# Substitutions in an antibody Fv against a Roadblock/LC7 protein

The target is a bacterial Roadblock/LC7 domain-containing protein: MQTLIEDIFAISNDIRYVAVYRDGQLTSTERPGLDNASASESDKYEELIVNPAILTLATQRGNIDCGGCRFILIRYGNFFQYIAPIRGGHISVGIQPLPSP

The starting Fv, with heavy and light chains each numbered sequentially: VH: QVQLVQSGGEVKKPGASVKVSCKASGYSLDDQLVSWVRQAPGQGLEWMGWILKALELIKYAQKVQGRVSMTIDTHTSTANMELRSLRSDDTAVYYCAKTSVLAPLDPREPYKQVWGQGTTVTVSS VL: DVVMTQSPLSLPVTLGQPASISCRSSQSLQRSSSNNYLSWFQQRPGQSPRRLIYKASNRASGVPDRFSGSGSGTDFTLKISRVEAEDVGVYYCMQNVQAPYTFGGGTKVEIK

A model of the two together, with the target as the first chain:
Amino acid sequence: MQTLIEDIFAISNDIRYVAVYRDGQLTSTERPGLDNASASESDKYEELIVNPAILTLATQRGNIDCGGCRFILIRYGNFFQYIAPIRGGHISVGIQPLPSP
Amino acid sequence: QVQLVQSGGEVKKPGASVKVSCKASGYSLDDQLVSWVRQAPGQGLEWMGWILKALELIKYAQKVQGRVSMTIDTHTSTANMELRSLRSDDTAVYYCAKTSVLAPLDPREPYKQVWGQGTTVTVSS
Amino acid sequence: DVVMTQSPLSLPVTLGQPASISCRSSQSLQRSSSNNYLSWFQQRPGQSPRRLIYKASNRASGVPDRFSGSGSGTDFTLKISRVEAEDVGVYYCMQNVQAPYTFGGGTKVEIK
């Protein structure tokens, strides 16, 4: 789990947050030096409740005739979040927002 | 099995542009790290950049920054690399490669990597 | 940029004998969890590159177990335990610890 998180962070410095939920285990890390870093309890709410619910609904809809759900990208007001199912859970990647276009 | 099929070879004059395509048969590229690597005749490999469309991330090698554009067309599962203002030292075989970086827990093939067959671009007067 | 230096540049080998290729980086390729972001590639004559090893020591799927990678920090080695005729080609190391990703200059392996 921690090795996977580091491999994802190694992709780009714009990745600010990585979480892996698998087989009842949640591991998450934020890039150091964030002024507005989320509290540990809001990360748990997000990864144990919000993201599983969203993924479940999208996957159930996709299984009807769209080939399931491969990933969900959410534009929050101040960052992007990538969420994808994996065997036994999901991964979540928080991406630093780009400067305005 | 996933294959990456690249567009055919091209001959260009200096100052022109070239667009090399890389099509994934039966597989989406949106969540794949698509890299471009070139090899001048008789020389080693040179990384040009990568695109990870699902995360909206792109990185170009400094040497080609400003002359290169990399895109993914979701509808056709095709990666494109355009190199502008061509010079004779851009003569090379251009390769695309994809790496499965966002699903590394696949026990069969973690971080699976597939390469295209290469596209020869010749820049000559 | 991280400079990658390979040695030797040319490696004539005898079939069935071991071979060893060295790669040195100008900066550490190790991150905080001890992962070393170094890959080894094989390019047979007239073919596309193929990744053999990722993260210094992990064999890619479908790569024979006669290939192994080792090392950490700035010094890395690719070993072929028993060279076969199909192993002829050029071998490259590459770092992916930070962009721009950089390759070594290559090691040409030939059968004596």
């Amino acid at each position: 789990m921690q090795t996977l998180i580091e491999d994802i962070f190694a992709i780009s410095n714009d990745i600010r947050y990585v979480a892996v939920y698998r087989d009842g285990q949640l591991t998450s890390t934020e890039r150091p030096g964030l002024d507005n870093a989320s509290a540990s309890e809001s990360d748990k709410y997000e990864e144990l409740i919000v993201n599983p619910a969203i993924l479940t609904l999208a996957t159930q809809r996709g299984n009807i005739d769209c080939g399931g759900c491969r990933f969900i990208l959410i534009r929050y007001g101040n960052f992007f979040q990538y969420i994808a199912p994996i065997r036994g859970g999901h991964i979540s990647v928080g991406i630093q927002p780009l400067p305005s276009p | 099995q996933v294959q990456l099929v690249q567009s055919g070879g091209e001959v260009k004059k200096p100052g022109a542009s070239v667009k090399v395509s890389c099509k994934a048969s039966g597989y989406s590229l949106d969540d794949q790290l698509v890299s471009w690597v070139r090899q001048a005749p008789g020389q080693g490999l040179e990384w040009m950049g990568w695109i990870l469309k699902a995360l909206e991330l792109i990185k170009y090698a400094q040497k080609v920054q400003g002359r290169v554009s990399m895109t993914i067309d979701t509808h056709t599962s095709t990666a494109n690399m355009e190199l502008r203002s061509l010079r004779s030292d851009d003569t090379a075989v251009y390769y695309c490669a994809k790496t499965s970086v966002l699903a590394p827990l696949d026990p069969r093939e973690p971080y699976k990597q597939v390469w295209g067959q290469g596209t020869t671009v010749t820049v000559s007067s | 940029d991280v400079v990658m230096t390979q040695s030797p540049l040319s490696l004539p080998v005898t079939l069935g004998q071991p071979a060893s290729i060295s790669c040195r980086s100008s900066q550490s390729l190790q991150r905080s969890s001890s992962n070393n972001y170094l890959s080894w590639f094989q390019q047979r004559p007239g073919q596309s590159p193929r990744r053999l090893i990722y993260k210094a020591s992990n064999r890619a799927s479908g790569v024979p177990d006669r290939f192994s990678g080792s090392g950490s920090g700035t010094d890395f080695t690719l070993k072929i335990s028993r060279v076969e005729a199909e192993d002829v080609g050029v071998y490259y190391c590459m770092q992916n610890v930070q962009a721009p990703y950089t390759f070594g200059g290559g090691t040409k392996v030939e059968i004596k």

Every structure and outcome here comes from prediction, and none from a binding measurement.

## Heavy CDR2 and the light-chain loops

What happens when heavy E56M removes a charge from CDR2?

Result: The mutant is computed to be favorable and becomes the working design. Heavy Glu56 lies against target Phe80, whereas methionine reaches target Leu73 as well. A flexible, nonpolar side chain probably suits this hydrophobic patch better than a carboxylate. Nearby, heavy Lys59 gains a salt bridge to target Asp14.

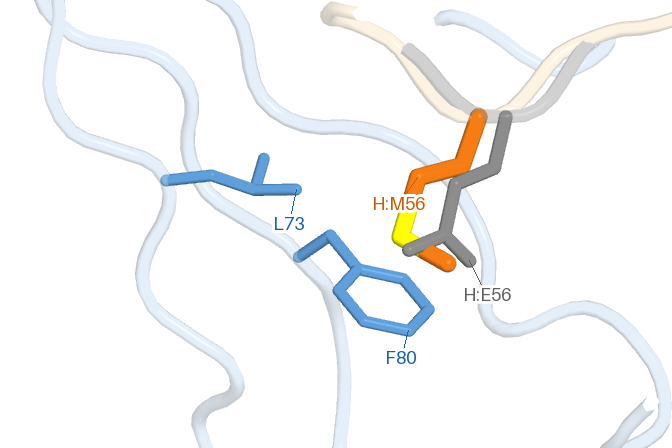
Heavy E56M, with the old side chain gray, the new one orange, and target Leu73 and Phe80 blue. Only one of the repeated predictions is pictured each time, with dashes for its possible hydrogen bonds; only those that persist from model to model count as bonds in the text.

How does light S34H, in CDR1, compare?

Result: The calculation is essentially indifferent, and the working design stays. Neither serine nor histidine holds a steady contact with the target, which may be why the change matters so little.

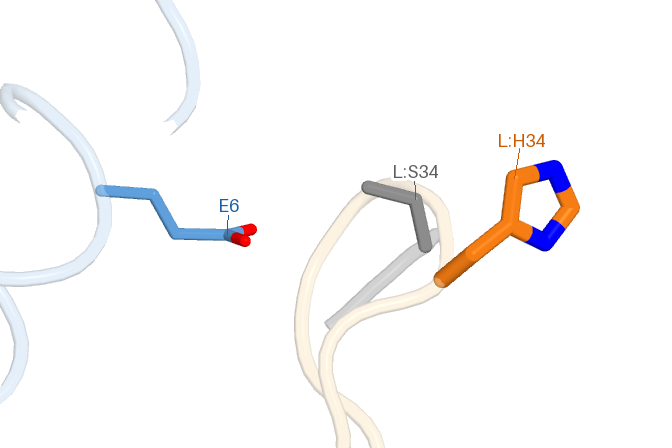
Light S34H, shown with target Glu6.

What follows from pairing heavy D30M in CDR1 with light K55Y in CDR2?

Result: The pair is disfavored by the calculation and is dropped. Heavy residue 30 touches target Phe71 either way. Light Lys55 forms a salt bridge with target Asp7, which tyrosine replaces with a hydrogen bond, and the bridge from heavy Lys59 to target Asp14 also disappears. Lost charge pairing is a plausible cost, though neither substitution is tested alone.

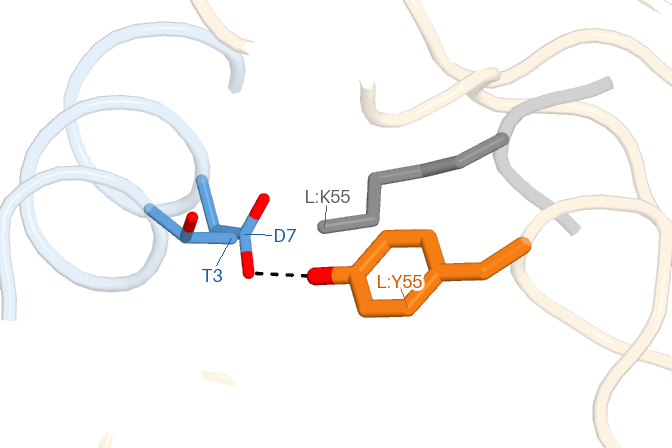
Light K55Y with target Thr3 and Asp7.

How do heavy S28D in CDR1 and heavy L55F in CDR2 fare together?

Result: By the model, this mutant is more likely to bind, and both substitutions carry forward. Heavy Ser28 only grazes target Arg70, while aspartate forms a salt bridge with it. Heavy Phe55 keeps leucine's contacts with target Tyr82, Val93 and Ile95 and adds Ile15. Charge pairing, fuller hydrophobic packing or both could account for the gain.

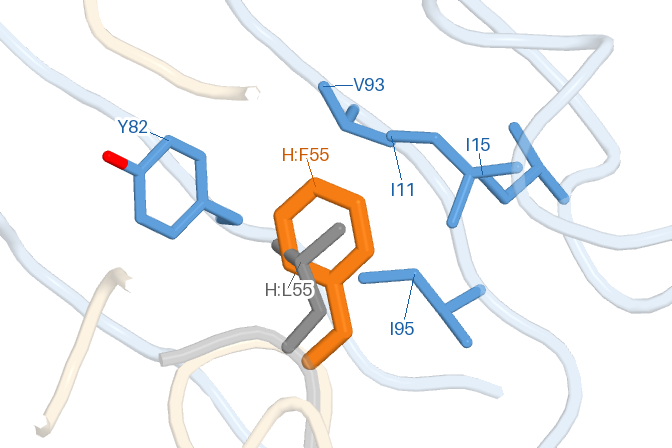
Heavy L55F among target Ile11, Ile15, Tyr82, Val93 and Ile95.

## The CDR3 loops and the target's hydrophobic surface

What does light Q98V do in CDR3?

Result: It is computed to be about neutral and is not kept. The glutamine only brushes target Ala10 and Asn13, and valine makes no lasting contact, so little seems to be at stake.

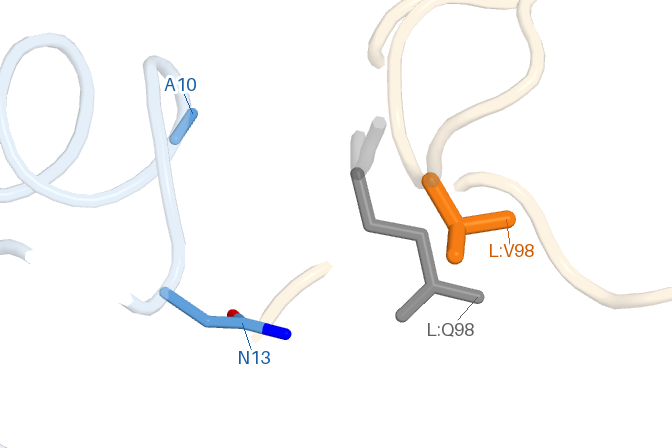
Light Q98V with target Ala10 and Asn13.

What is the effect of heavy F55Y together with heavy L105F in CDR3?

Result: The calculation strongly disfavors the mutant, leaving the working design unchanged. Heavy Tyr55 meets the same target residues as phenylalanine, and heavy Phe105 adds target Leu4 to the leucine's contact with Ile86. The contacts alone do not explain the drop. A hydroxyl in nonpolar surroundings at 55, or crowding at 105, might be responsible.

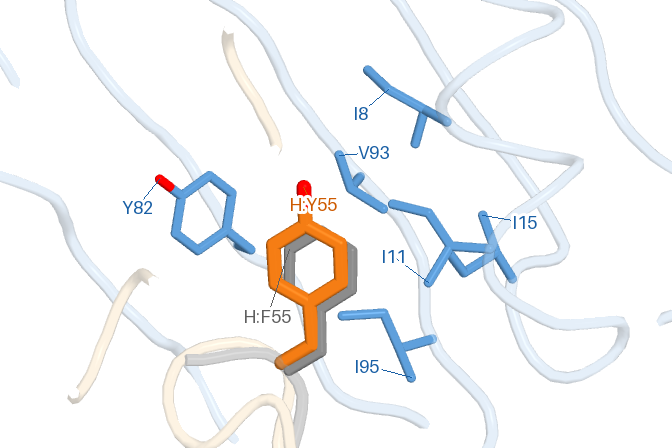
Heavy F55Y among target Ile8, Ile11, Ile15, Tyr82, Val93 and Ile95.

How does a mutant carrying heavy L33P, L52I, I58T and P104R compare?

Result: It is far less likely to bind, by the model, and is set aside. Heavy residues 33 and 58 lose faint contacts with target Ile11 and Leu98, respectively, and heavy Ile52 scarcely reaches the Ile11 on which leucine rests. In CDR3, heavy Arg104 trades proline's contact with target Leu4 for Ala84 and Ile86. A charge on this nonpolar surface may be costly, and adding or removing prolines may reshape the loops, but these effects cannot be separated.

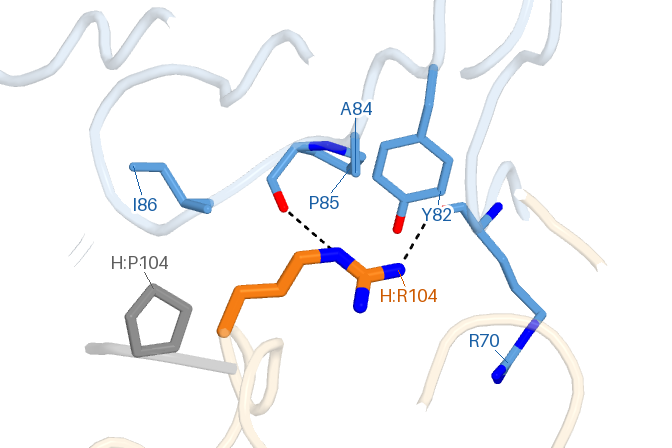
Heavy P104R, with the old binder laid onto the new pose, near target Arg70, Tyr82, Ala84, Pro85 and Ile86.

What about heavy L102Q alone, in CDR3?

Result: This substitution is computed to be unfavorable, so leucine stays. Heavy Leu102 rests against target Tyr82, whereas glutamine hydrogen-bonds to it. The new bond apparently does not repay the lost nonpolar packing and the cost of taking an amide out of water.

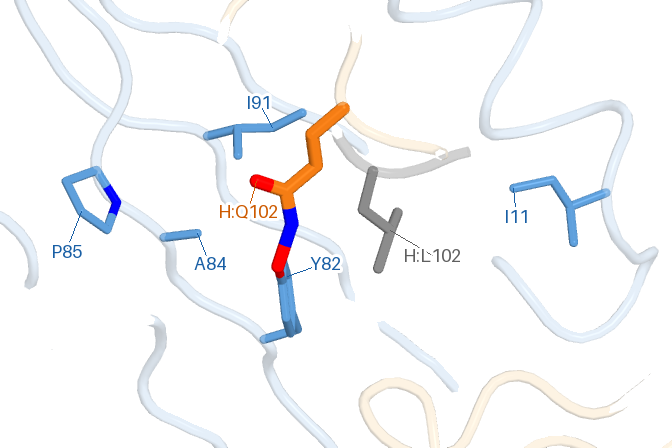
Heavy L102Q with target Ile11, Tyr82, Ala84, Pro85 and Ile91.

How does the model respond to heavy F55L with heavy M56G?

Result: It finds the mutant less likely to bind, and neither substitution is kept. Heavy Leu55 gives up target Ile15, while glycine has no side chain to replace heavy Met56 against target Leu73 and Phe80. Both changes thin the hydrophobic contact, and glycine may also loosen the loop.

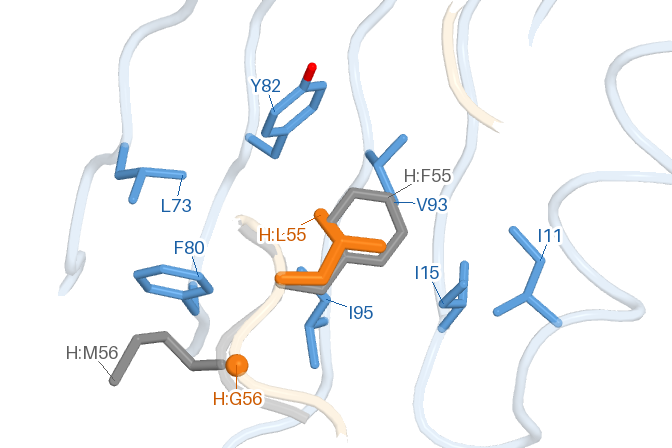
Heavy F55L and M56G with target Ile15, Leu73, Phe80, Tyr82 and their neighbors.

What comes of heavy L57S in CDR2 plus light V97F in CDR3?

Result: The pair is computed to be highly unfavorable and is discarded. Heavy Leu57 lies against target Asp14, Ile95 and Leu98, but serine only skims Asp14 and Ile95. Light residue 97 has just a marginal contact with target Ala10 in either form. Losing the leucine's packing is the more visible explanation, although the bulky phenylalanine could also contribute.

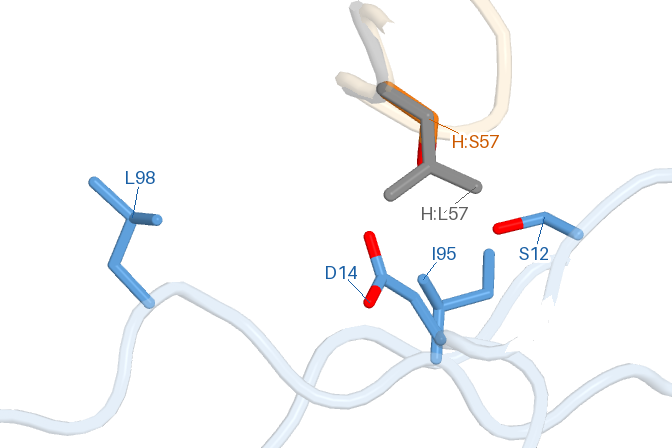
Heavy L57S with target Ser12, Asp14, Ile95 and Leu98.

## The CDR1 loops and the target's charged residues

What happens with heavy D31E, light R31F and light Y37R in the CDR1 loops, plus heavy P107D in CDR3?

Result: The calculation favors this mutant, which becomes the working design. Heavy Glu31 keeps aspartate's salt bridge to target Arg70, and its longer side chain also reaches Phe71 and hydrogen-bonds to Tyr82. Heavy Asp107 forms salt bridges with target Arg22 and Arg87, where proline has no steady contact.

Light Phe31 spreads over target Glu6, Phe9 and Ala10, whereas arginine rests only on Ala10. Light Arg37 replaces tyrosine's hydrogen bonding to target Asp7 with a salt bridge. Better charge matching and broader packing probably help, but no single substitution can take the credit.

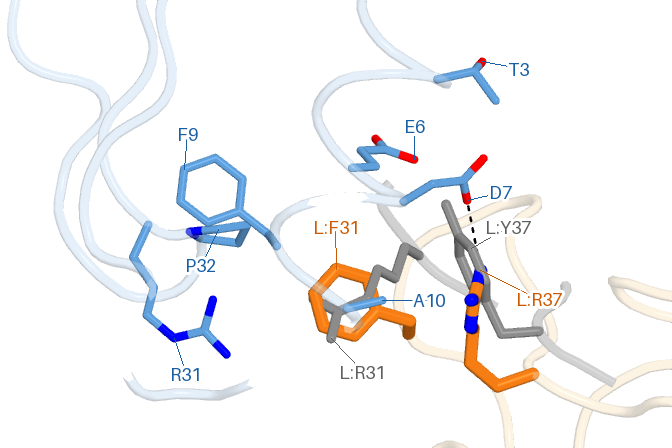
Light R31F and Y37R with target residues including Glu6, Asp7, Phe9, Ala10 and Arg31.

How do heavy F55I and light S32R fare?

Result: Binding is less likely, by the model, so the working design stands. Heavy Ile55 loses phenylalanine's contact with target Val93. Light Arg32 lies along target Glu6, Phe9 and Pro32 but lacks serine's hydrogen bond to Glu6. Either the smaller, branched side chain at 55 or the missing bond could explain the decline.

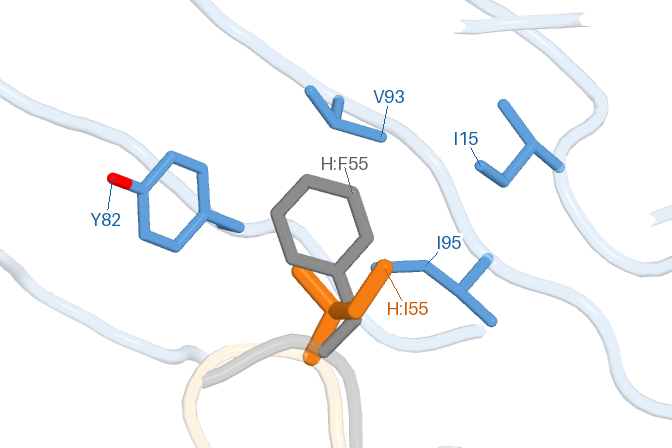
Heavy F55I with target Ile15, Tyr82, Val93 and Ile95.

What is the outcome of heavy L33F with heavy D107M?

Result: The combination is disfavored by the calculation and is not adopted. Heavy Phe33 settles against target Ile11, which leucine hardly reaches. Heavy Met107, however, loses the salt bridges to target Arg22 and Arg87 and finds no stable partner. That loss plausibly outweighs the added packing.

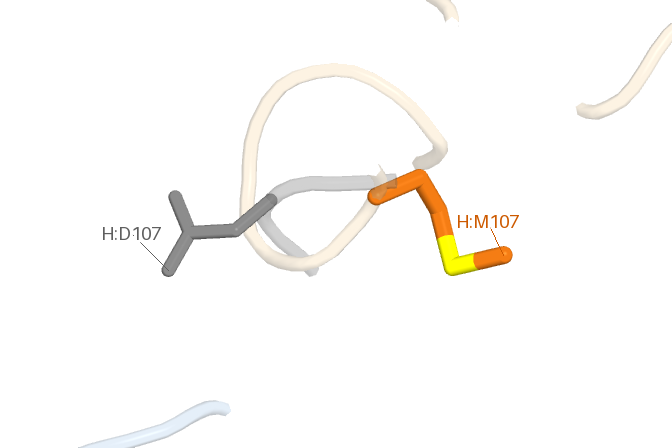
Heavy D107M, with the old binder laid onto the new pose and no target residue close enough to be drawn.

## Around target Arg70 and Tyr82

How does a mutant with heavy E31L, heavy F55W, light F31Y and light R37M compare?

Result: It is computed to be strongly unfavorable, and none of it carries forward. Heavy Leu31 still touches target Phe71 and Tyr82 but cannot keep the salt bridge to Arg70 or the hydrogen bond to Tyr82. Light Met37 loses the bridge to target Asp7, and light Tyr31 loses contact with target Glu6. Heavy Trp55 adds target Ile8, though it may be too bulky. The missing polar interactions are a likely cause, but they are not isolated here.

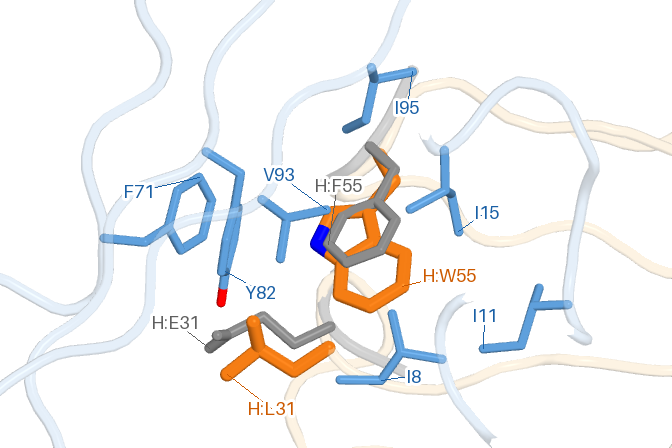
Heavy F55W and E31L with target Ile8, Ile11, Ile15, Phe71, Tyr82, Val93 and Ile95.

What does lengthening an acidic side chain with heavy D28E do?

Result: The mutant is about as likely to bind, by the model, and aspartate stays. Heavy Glu28 touches target Arg70 without aspartate's salt bridge, while heavy Asp30 gains a bridge to that arginine. The neighboring acid seems to compensate.

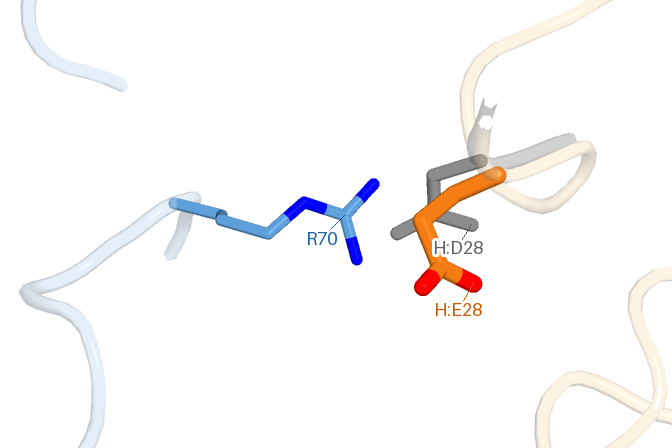
Heavy D28E beside target Arg70.

What does heavy F55Y do on its own?

Result: It is heavily disfavored by the calculation, and phenylalanine is retained. Heavy Tyr55 leaves target Ile15, Val93 and Ile95 for Ile86 and Ile91, staying against Tyr82 and gaining a backbone hydrogen bond with it. Heavy Glu31 loses its polar links to target Arg70 and Tyr82, and heavy Leu52 loses target Ile11. Since only a hydroxyl is added, the site occupied by phenylalanine appears to tolerate that polar group poorly, which would also fit the earlier mutant containing F55Y.

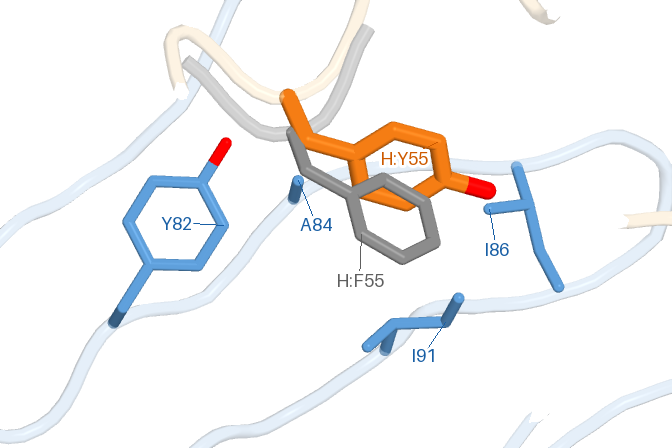
Heavy F55Y, with the old binder laid onto the new pose, near target Tyr82, Ala84, Ile86 and Ile91.

## The whole interface

The best design combines heavy S28D, D31E, L55F, E56M and P107D with light R31F and Y37R. By the model, it is far more likely to bind than the starting Fv, and its interface is predicted with confidence.

Its sequence: VH: QVQLVQSGGEVKKPGASVKVSCKASGYDLDEQLVSWVRQAPGQGLEWMGWILKAFMLIKYAQKVQGRVSMTIDTHTSTANMELRSLRSDDTAVYYCAKTSVLAPLDDREPYKQVWGQGTTVTVSS VL: DVVMTQSPLSLPVTLGQPASISCRSSQSLQFSSSNNRLSWFQQRPGQSPRRLIYKASNRASGVPDRFSGSGSGTDFTLKISRVEAEDVGVYYCMQNVQAPYTFGGGTKVEIK

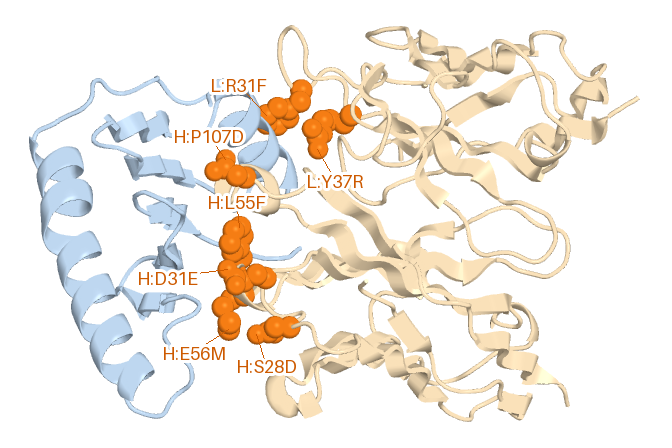
The final complex, with the target pale blue, the binder pale orange and the side chains that differ from the start as orange spheres.

The predictions favor a nonpolar center over the surface around target Tyr82. Phenylalanine is the preferred residue among those tried at heavy 55. Tyrosine is strongly disfavored on its own, while leucine, isoleucine and tryptophan fall behind in mutants that carry other substitutions too. Single substitutions support methionine over glutamate at heavy 56 and leucine over glutamine at heavy 102. Support for keeping heavy Leu57, Pro104 and Leu105 comes only from combinations.

Around that center, the predictions favor complementary charges: heavy Asp28 and Glu31 facing target Arg70, heavy Asp107 facing target Arg22 and Arg87, and light Arg37 and Lys55 facing target Asp7. Light Phe31 adds an aromatic contact along the target helix bearing Phe9 and Ala10. These preferences rest mostly on grouped substitutions.

The changes to avoid, according to the calculation, are adding polar groups to the hydrophobic center, shrinking the side chains at heavy 55 to 57, and replacing salt-bridge partners with neutral residues.